# Mutating a minibinder against a Pseudomonas DNA glycosylase

Target, the putative 3-methyladenine DNA glycosylase of Pseudomonas aeruginosa: MSRDPILSLPWPDARPLPDTFFDRDALLVARELLGKVIRHRQGNLWLAARIIETEAYYLEEKGSHASLGYTEKRKALFLDGGHIYMYYARGGDSLNFSAGGPGNAVLIKSGHPWLDRISDHAALERMQNLNPDSQGRPREIGRLCAGQTLLCKAMGLKVPEWDAQRFDPQRLFVDDVGERPSQVIQAARLGIPKGRDEHLPYRFVDAAFAAFCTRNPLRRGQVAGRDYHLLGHQDPHLQ

Starting minibinder, 63 residues: SELEEEIEWAIAAIADTKEKLADLIRRHAAGDPDVDEYDYEEDVNQALMVIDMLEEHLEELRQ

In silico complex, binder last:
């Protein structure tokens, strides 16, 4: 397979994120993934979701799946940044990208359907057919990719096909479409058992999509400075 | 030992998560207004993932 960037692009202005984007600190990757678009080819269609909610995980944390150690099923977490790690559970699949350093990763917690010239209404319709509600009906647009398992279903992503794989610009990649959140919400991760670093503020949400993530961090009763923090445009000198 | 403490923790965490999941399912079936319909499906899925992860952890600790 040719590695010439121009010959490998699925269309001329595609901007696949390179491995060097992912092979960085997990918190930076998690925050900077917001606004990027996952693209997955299904036949002649490109299914697409904007990333709106991420969670960072480090090897040394008690709540990290990687902290259980190396096994063949977790090998993607211990490869260079830019590998896909998918985990299957009884509730469905989840999608993670390895970050810099062994055992570090970013969970893609929620997406939001993305429409453009490439991923058009035919792609959206396919996503709705892949992830119907419990009555077999199309989900509301804001609910279609709202949660780690719903995202994987709507995008046609399954563990046997994509776990431990690299991105492939002709099949599955993260596209830089030029979108950036104007404001980011930082909060504690969801679903971490008590006593497993459940307080770490490693969850990031695009504030414009807060109502469409796994659990709205701005829901009634949540208090800025206590339950979440608002982050603006990142100052490049804070690195 | 730290291993025995971790095994006991995992057993308790699995049981606690299963009970919370069963309670969520019961409350949803009963139409409890405190169960948010938009959150329910992913709350169930997340609890199932936590249980699977903890059971996998427990199995590995016992090897």
């Amino acid at each position: 397979m040719s590695r010439d960037p121009i010959l490998s692009l699925p269309w001329p202005d595609a901007r696949p994120l390179p491995d060097t984007f992912f092979d960085r600190d997990a918190l930076l990757v998690a925050r900077e993934l917001l606004g990027k678009v996952i693209r997955h080819r299904q036949g002649n269609l490109w299914l697409a979701a904007r990333i709106i909610e991420t969670e960072a995980y480090y090897l040394e944390e008690k709540g990290s799946h990687a902290s259980l150690g190396y096994t063949e099923k977790r090998k993607a977490l211990f490869l260079d940044g830019g590998h896909i790690y998918m985990y299957y559970a009884r509730g469905g699949d989840s999608l993670n990208f390895s970050a810099g350093g062994p055992g570090n990763a970013v969970l893609i917690k929620s997406g939001h359907p993305w429409l453009d010239r490439i991923s058009d209404h035919a792609a959206l319709e396919r996503m709705q057919n892949l992830n119907p509600d419990s009555q077999g009906r199309p989900r509301e647009i804001g609910r279609l990719c709202a949660g780690q398992t719903l995202l994987c279903k709507a995008m046609g992503l399954k563990v046997p096909e994509w776990d431990a794989q690299r991105f492939d610009p002709q099949r599955l990649f993260v596209d830089d479409v030029g979108e950036r959140p104007s404001q980011v919400i930082q909060a504690a991760r969801l679903g971490i058992p008590k006593g497993r670093d459940e307080h770490l503020p490693y969850r990031f949400v695009d504030a414009a999509f807060a109502a469409f993530c796994t659990r709205n961090p701005l829901r009634r009763g949540q208090v800025a400075g206590r339950d979440y923090h608002l982050l603006g445009h990142q100052d490049p000198h804070l690195q | 030992s730290e291993l025995e403490e971790e095994i006991e923790w995992a057993i308790a965490a699995i049981a606690d998560t299963k009970e919370k999941l069963a309670d969520l399912i019961r409350r949803h079936a009963a139409g409890d207004p405190d169960v948010d319909e938009y959150d329910y499906e992913e709350d169930v899925n997340q609890a199932l993932m936590v249980i699977d992860m903890l059971e996998e952890h427990l199995e590995e600790l016992r090897q």

The site was built largely from target loops. It combined basic residues, including Arg74, Arg90, Arg143, Arg196 and Arg215, with uncharged surfaces around Ala89, Leu150 and Pro193. The binder laid its acidic second helix across it, while its first helix contributed Glu6 and Trp9. All structures and binding outcomes here were computed, not measured.

## Helix 2 along the target's Arg143, Leu150 and Arg215

Round 1 tried D39W/L48Y, and predicted binding was weaker. Binder Asp39 had formed a salt bridge with target Arg215, whereas the tryptophan lay against target Arg143, Ala146, Cys213 and Thr214. Binder Asp43 also lost its bridge to Arg215. At position 48, tyrosine kept leucine's contact with target Arg90 but not with Gly91. The new packing may not have repaid the lost charge pairing, though the mutations were not tested separately.

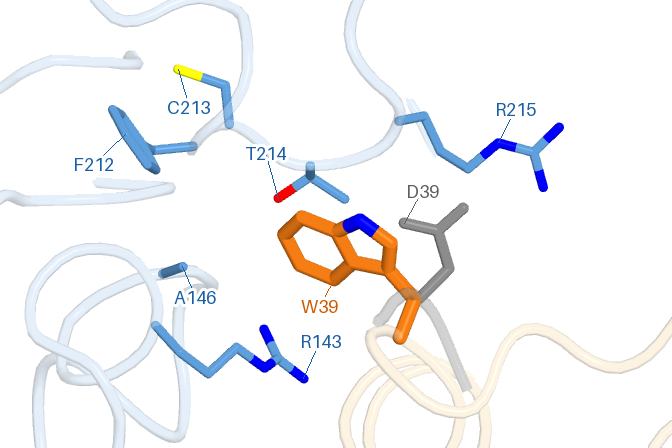
D39W near target Arg143, Thr214 and Arg215, with the old side chain gray, the new one orange and target residues blue. Only one of the repeated predictions is pictured each time, with dashes for its possible hydrogen bonds; the text goes by what most predictions agree on, which may be fewer bonds.

In round 2, D39H/L48S was also predicted to weaken binding relative to the start. Binder His39 touched target Arg215 and hydrogen-bonded to the Thr214 backbone, but the salt bridge was gone. Binder Ser48 reached target Arg90 and no longer Gly91. Both rounds had removed an acid beside an arginine, a plausible shared cause, but both had also replaced the binder's Leu48.

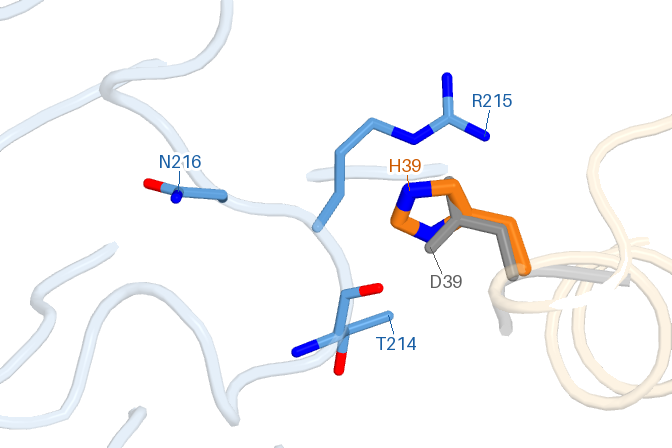
D39H beside target Thr214, Arg215 and Asn216.

Y38R, in round 3, left predicted binding about the same. Like the tyrosine, binder Arg38 rested against target Arg143 and hydrogen-bonded to it through its own backbone, an interaction that needs no particular side chain. A new bond to the backbone of target Ala211 may have offset the cost of putting a positive charge near Arg143. The starting sequence remained the working design.

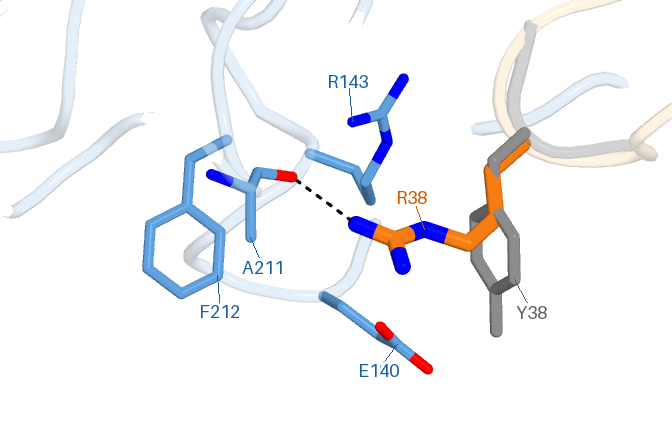
Y38R with target Glu140, Arg143, Ala211 and Phe212.

Round 4 introduced D36Y/E42L, which was expected to be a stronger binder and became the working design. Binder Glu42 had sat against target Gly147 and Leu150, hydrogen-bonding to Thr149 and the nearby backbone. Leucine gave up those bonds and nestled against target Ala146, Leu150 and Thr214. Stripping water from a carboxylate is costly, so a hydrophobic side chain may have suited this patch better. Binder position 36, in the loop, made no lasting contact before or after, but its contribution could not be separated out.

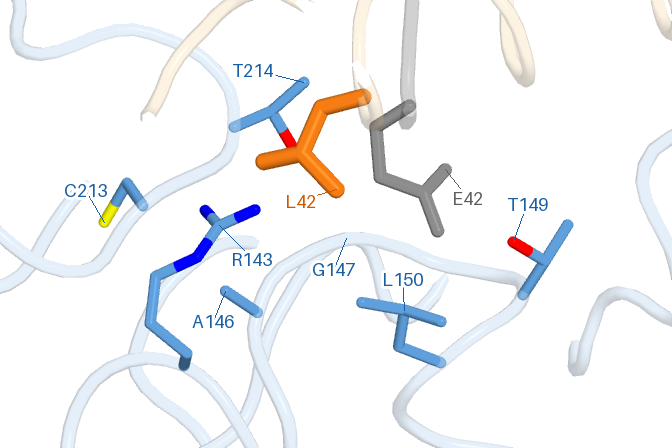
E42L among target Ala146, Gly147, Thr149, Leu150 and Thr214.

With D39E in round 5, predicted binding was slightly stronger, and the mutation was kept. Binder Glu39 preserved the aspartate's packing and salt bridge with target Arg215 while also pairing with target Arg219. The extra methylene probably gave the same charge a more useful reach.

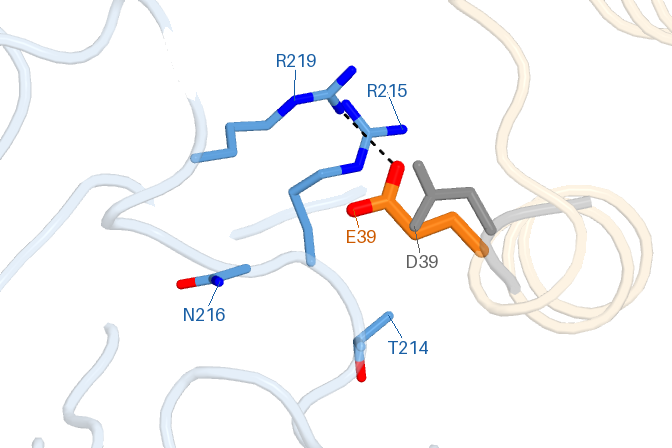
D39E beside target Arg215, Asn216 and Arg219.

## Helix 1 and the target's Pro193 and Arg90 loops

Round 6 tested I25K, which made no appreciable difference to predicted binding and was dropped. Neither isoleucine nor lysine at binder position 25 engaged the target consistently, which likely explained why the added charge mattered so little.

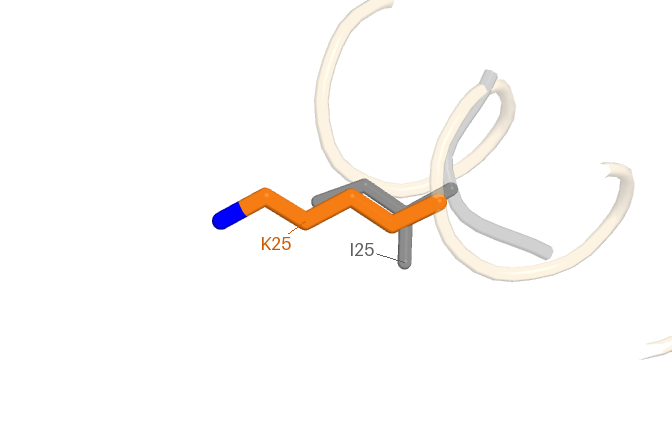
I25K on the binder, with no target residue near enough to draw.

Round 7 combined W9Q/Y38L/D43W, and predicted binding was far weaker. Binder Trp9 had lain against target Pro193 and Arg196 and hydrogen-bonded to the Lys194 backbone, while glutamine only grazed target Lys62 and Arg196. Binder Trp43 touched target Arg215 but could not replace the aspartate's salt bridge. The bridges from binder Glu6 to target Arg196 and from binder Glu39 to target Arg215 also disappeared. Since binder Leu38 still met target Arg143, positions 9 and 43 were the likelier sources of the loss. None of the mutations was kept.

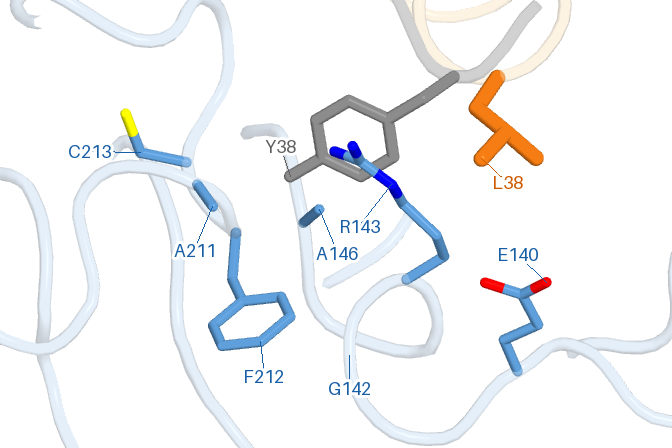
Y38L near target Gly142, Arg143, Ala146 and Ala211.

T17W/Y38E/D52Y followed in round 8 and was predicted to strengthen binding slightly, so it became the working design. Binder Trp17 reached target Gly191, where threonine had made no stable contact, and binder Glu38 bonded through its backbone to target Arg143. Binder Tyr52 gave up the aspartate's salt bridge and hydrogen bond to target Arg90, but extended its packing from Ala89 and Arg90 to Tyr87. Meanwhile, binder Glu39 traded its bridge to target Arg215 for a bond to the Asn216 backbone. Added aromatic surface may have narrowly outweighed the lost ion pairs.

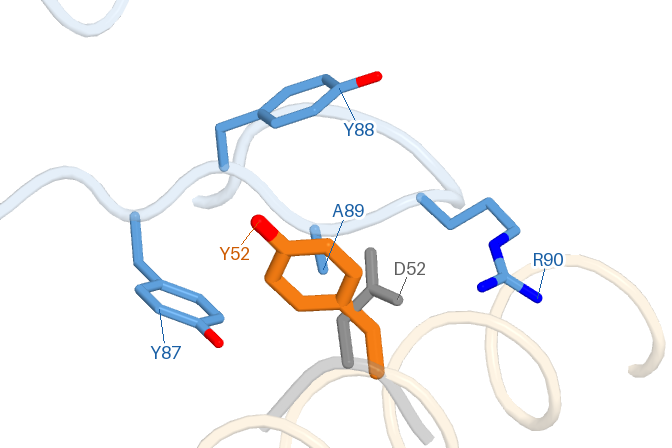
D52Y alongside target Tyr87, Tyr88, Ala89 and Arg90.

## The binder loop and the target's Arg219

Round 9, E39Y/E60N, gave what was expected to be a weaker binder. Binder Tyr39 lay on target Thr214 and Arg215 and kept the bond to the Asn216 backbone, but lost the salt bridge to Arg219. At the far end of the helix, binder Asn60 hardly reached target Arg74, with which glutamate had paired. Each mutation removed an acid facing an arginine, so either could have contributed.

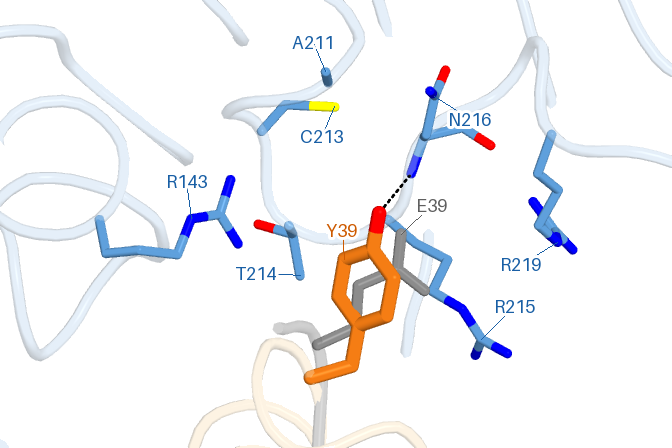
E39Y with target Thr214, Arg215, Asn216 and Arg219.

For Y36F/E39D/Y52D in round 10, predicted binding was slightly weaker. Binder Tyr36 had by now settled against target Arg219, and phenylalanine did likewise. Binder Asp39 still paired with Arg219 but lost touch with target Arg215 and Asn216. Binder Asp52 recovered its polar bonds to target Arg90 at the expense of the Tyr87 contact. Undoing mutations from rounds 5 and 8 fitted their modest gains, without showing which mattered more.

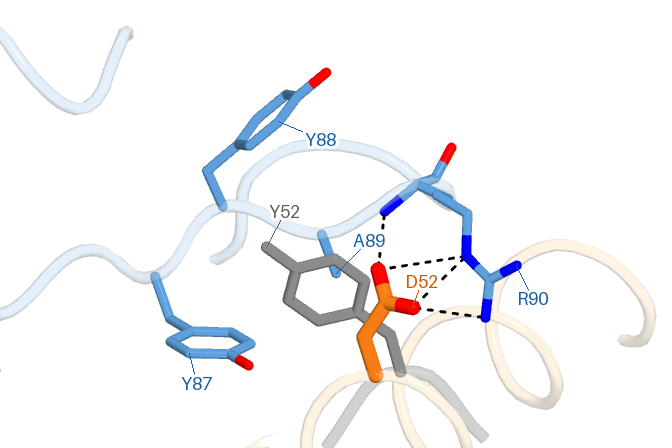
Y52D next to target Tyr87, Ala89 and Arg90.

Round 11 made Y36I alone, and predicted binding was essentially unchanged. The isoleucine lost tyrosine's contact with target Arg219 and found no regular partner, suggesting that this loop contact was worth little. The working design was still the one from round 8.

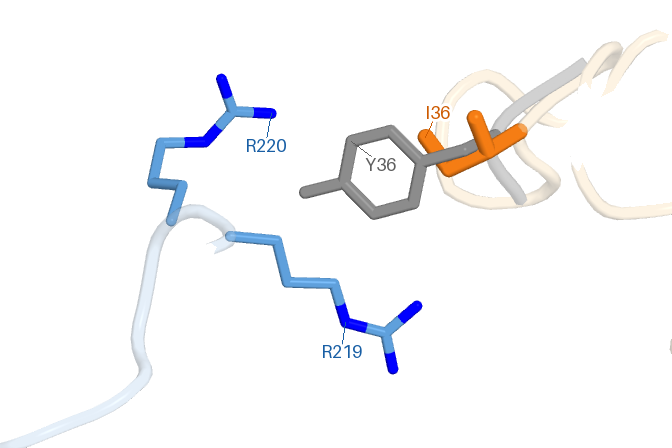
Y36I near target Arg219 and Arg220.

In round 12, E6D/E39T/N45H was predicted to weaken binding greatly. Beforehand, binder Glu6 had paired with target Arg196 and binder Glu39 with target Arg219, while binder Asn45 only brushed target Gly91, Thr149 and Leu150. Shortening one acid and removing another could have hurt, as could the bulkier histidine. However, the mutant could not be placed reliably on the target, so its contacts offered no explanation.

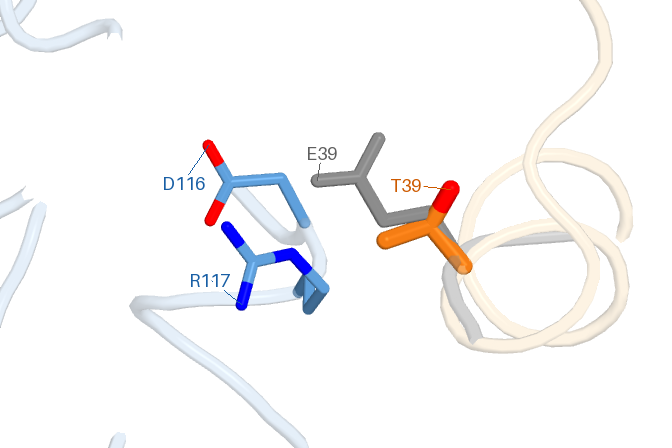
E39T with the old binder overlaid on the new pose, showing target Asp116 and Arg117.

## Packing around the target's Leu150, Gly191 and Pro193

Round 13 applied W17T/L42E/M49N to the working design, and predicted binding came out weaker. Binder Thr17 no longer reached target Gly191. Binder Glu42 regained hydrogen bonds to target Thr149 and Leu150 but lacked leucine's contacts with Ala146 and Thr214. Binder Asn49 bonded to the backbone of target Gly91 and Gly92, giving up methionine's packing against Gln148 and Thr149. As in round 4, the result suggested that nonpolar packing was worth more here than extra hydrogen bonds, though no mutation was isolated.

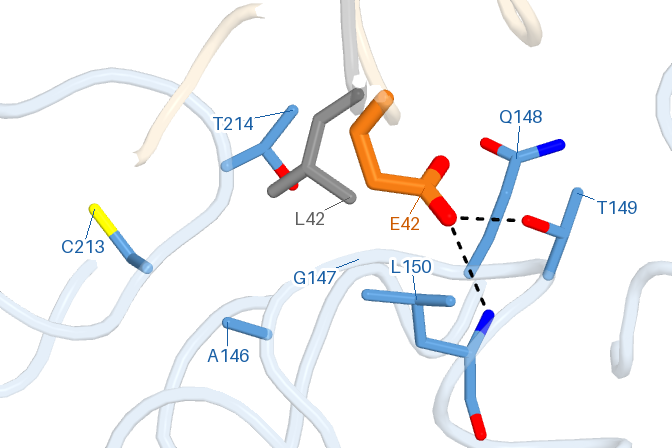
L42E among target Ala146, Gly147, Thr149, Leu150 and Thr214.

Predicted binding held about level with Q46M/L48Q in round 14, and the pair was not carried forward. Binder Met46 stayed against target Leu190 and Gly191 without glutamine's hydrogen bond to Lys109. Binder Gln48 leaned on target Arg90 as leucine had. Both positions seemed to tolerate a change in polarity when packing was preserved, unless opposing effects cancelled.

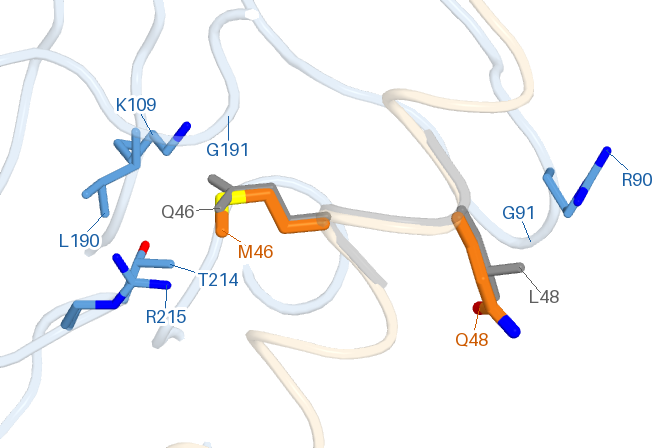
Q46M/L48Q with target Arg90, Gly91, Lys109, Leu190 and Gly191.

Round 15 tested W9E, which was expected to be a weaker binder. The glutamate made only glancing contact with target Lys62, losing tryptophan's packing against target Pro193 and Arg196 and its bond to the Lys194 backbone. Binder Glu6 lost its bridge to target Arg196, just as it had in round 7. This single mutation supported a role for the indole, whose flat face suits proline and arginine, and showed that basic neighbours did not guarantee an acid a partner.

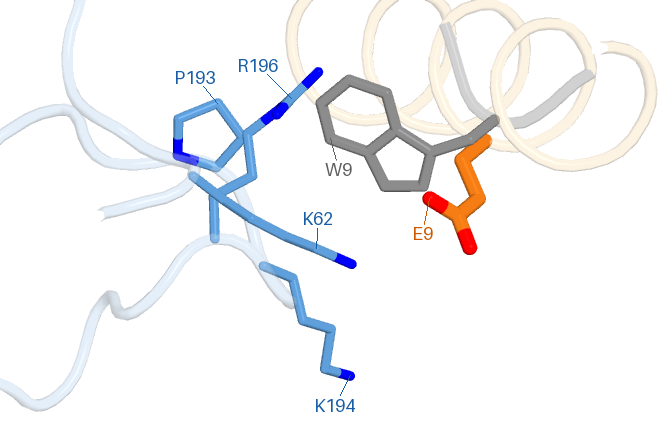
W9E near target Lys62, Pro193, Lys194 and Arg196.

## The whole interface

The best design was the round 8 working design, carrying T17W/D36Y/Y38E/D39E/E42L/D52Y. Its predicted binding was far stronger than that of the start, and its interface was modelled with confidence.

Final sequence: SELEEEIEWAIAAIADWKEKLADLIRRHAAGDPDVYEEEYELDVNQALMVIYMLEEHLEELRQ

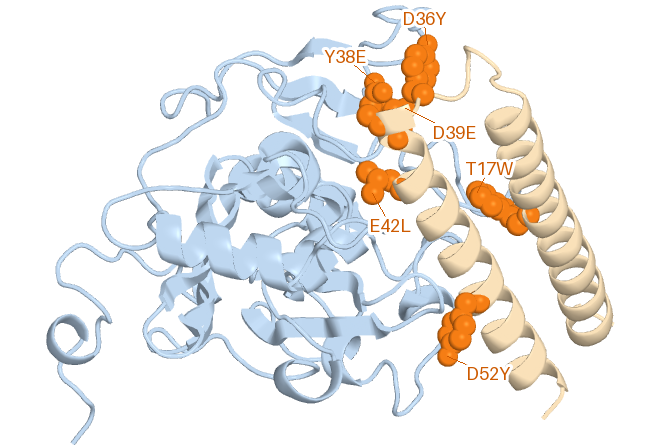
The final complex, with the target pale blue, the binder pale orange and side chains that differ from the start as orange spheres.

The predictions favored a binder that packed against the target's uncharged patches and offered acids to the surrounding arginines. The clearest evidence was for binder Trp9 against target Pro193 and Arg196, and for an acid at binder position 39 near target Arg215 and Arg219, with glutamate slightly ahead of aspartate. Combined mutations supported binder Leu42 against target Ala146 and Leu150, and binder Met49 across target Ala89 and Gln148. More tentatively, they supported aromatics at binder positions 17 and 52, facing target Gly191 and Tyr87. Binder Glu6, Asp43 and Glu60 looked worth keeping for their bridges to target Arg196, Arg215 and Arg74, respectively.

Binder positions 25, 36, 38 and 46 appeared more forgiving. The predictions argued against replacing Trp9 with a polar residue, against combinations that exchanged the acids at 39, 43 or 60 for neutral side chains, and against making positions 42 and 49 polar, even where that added hydrogen bonds.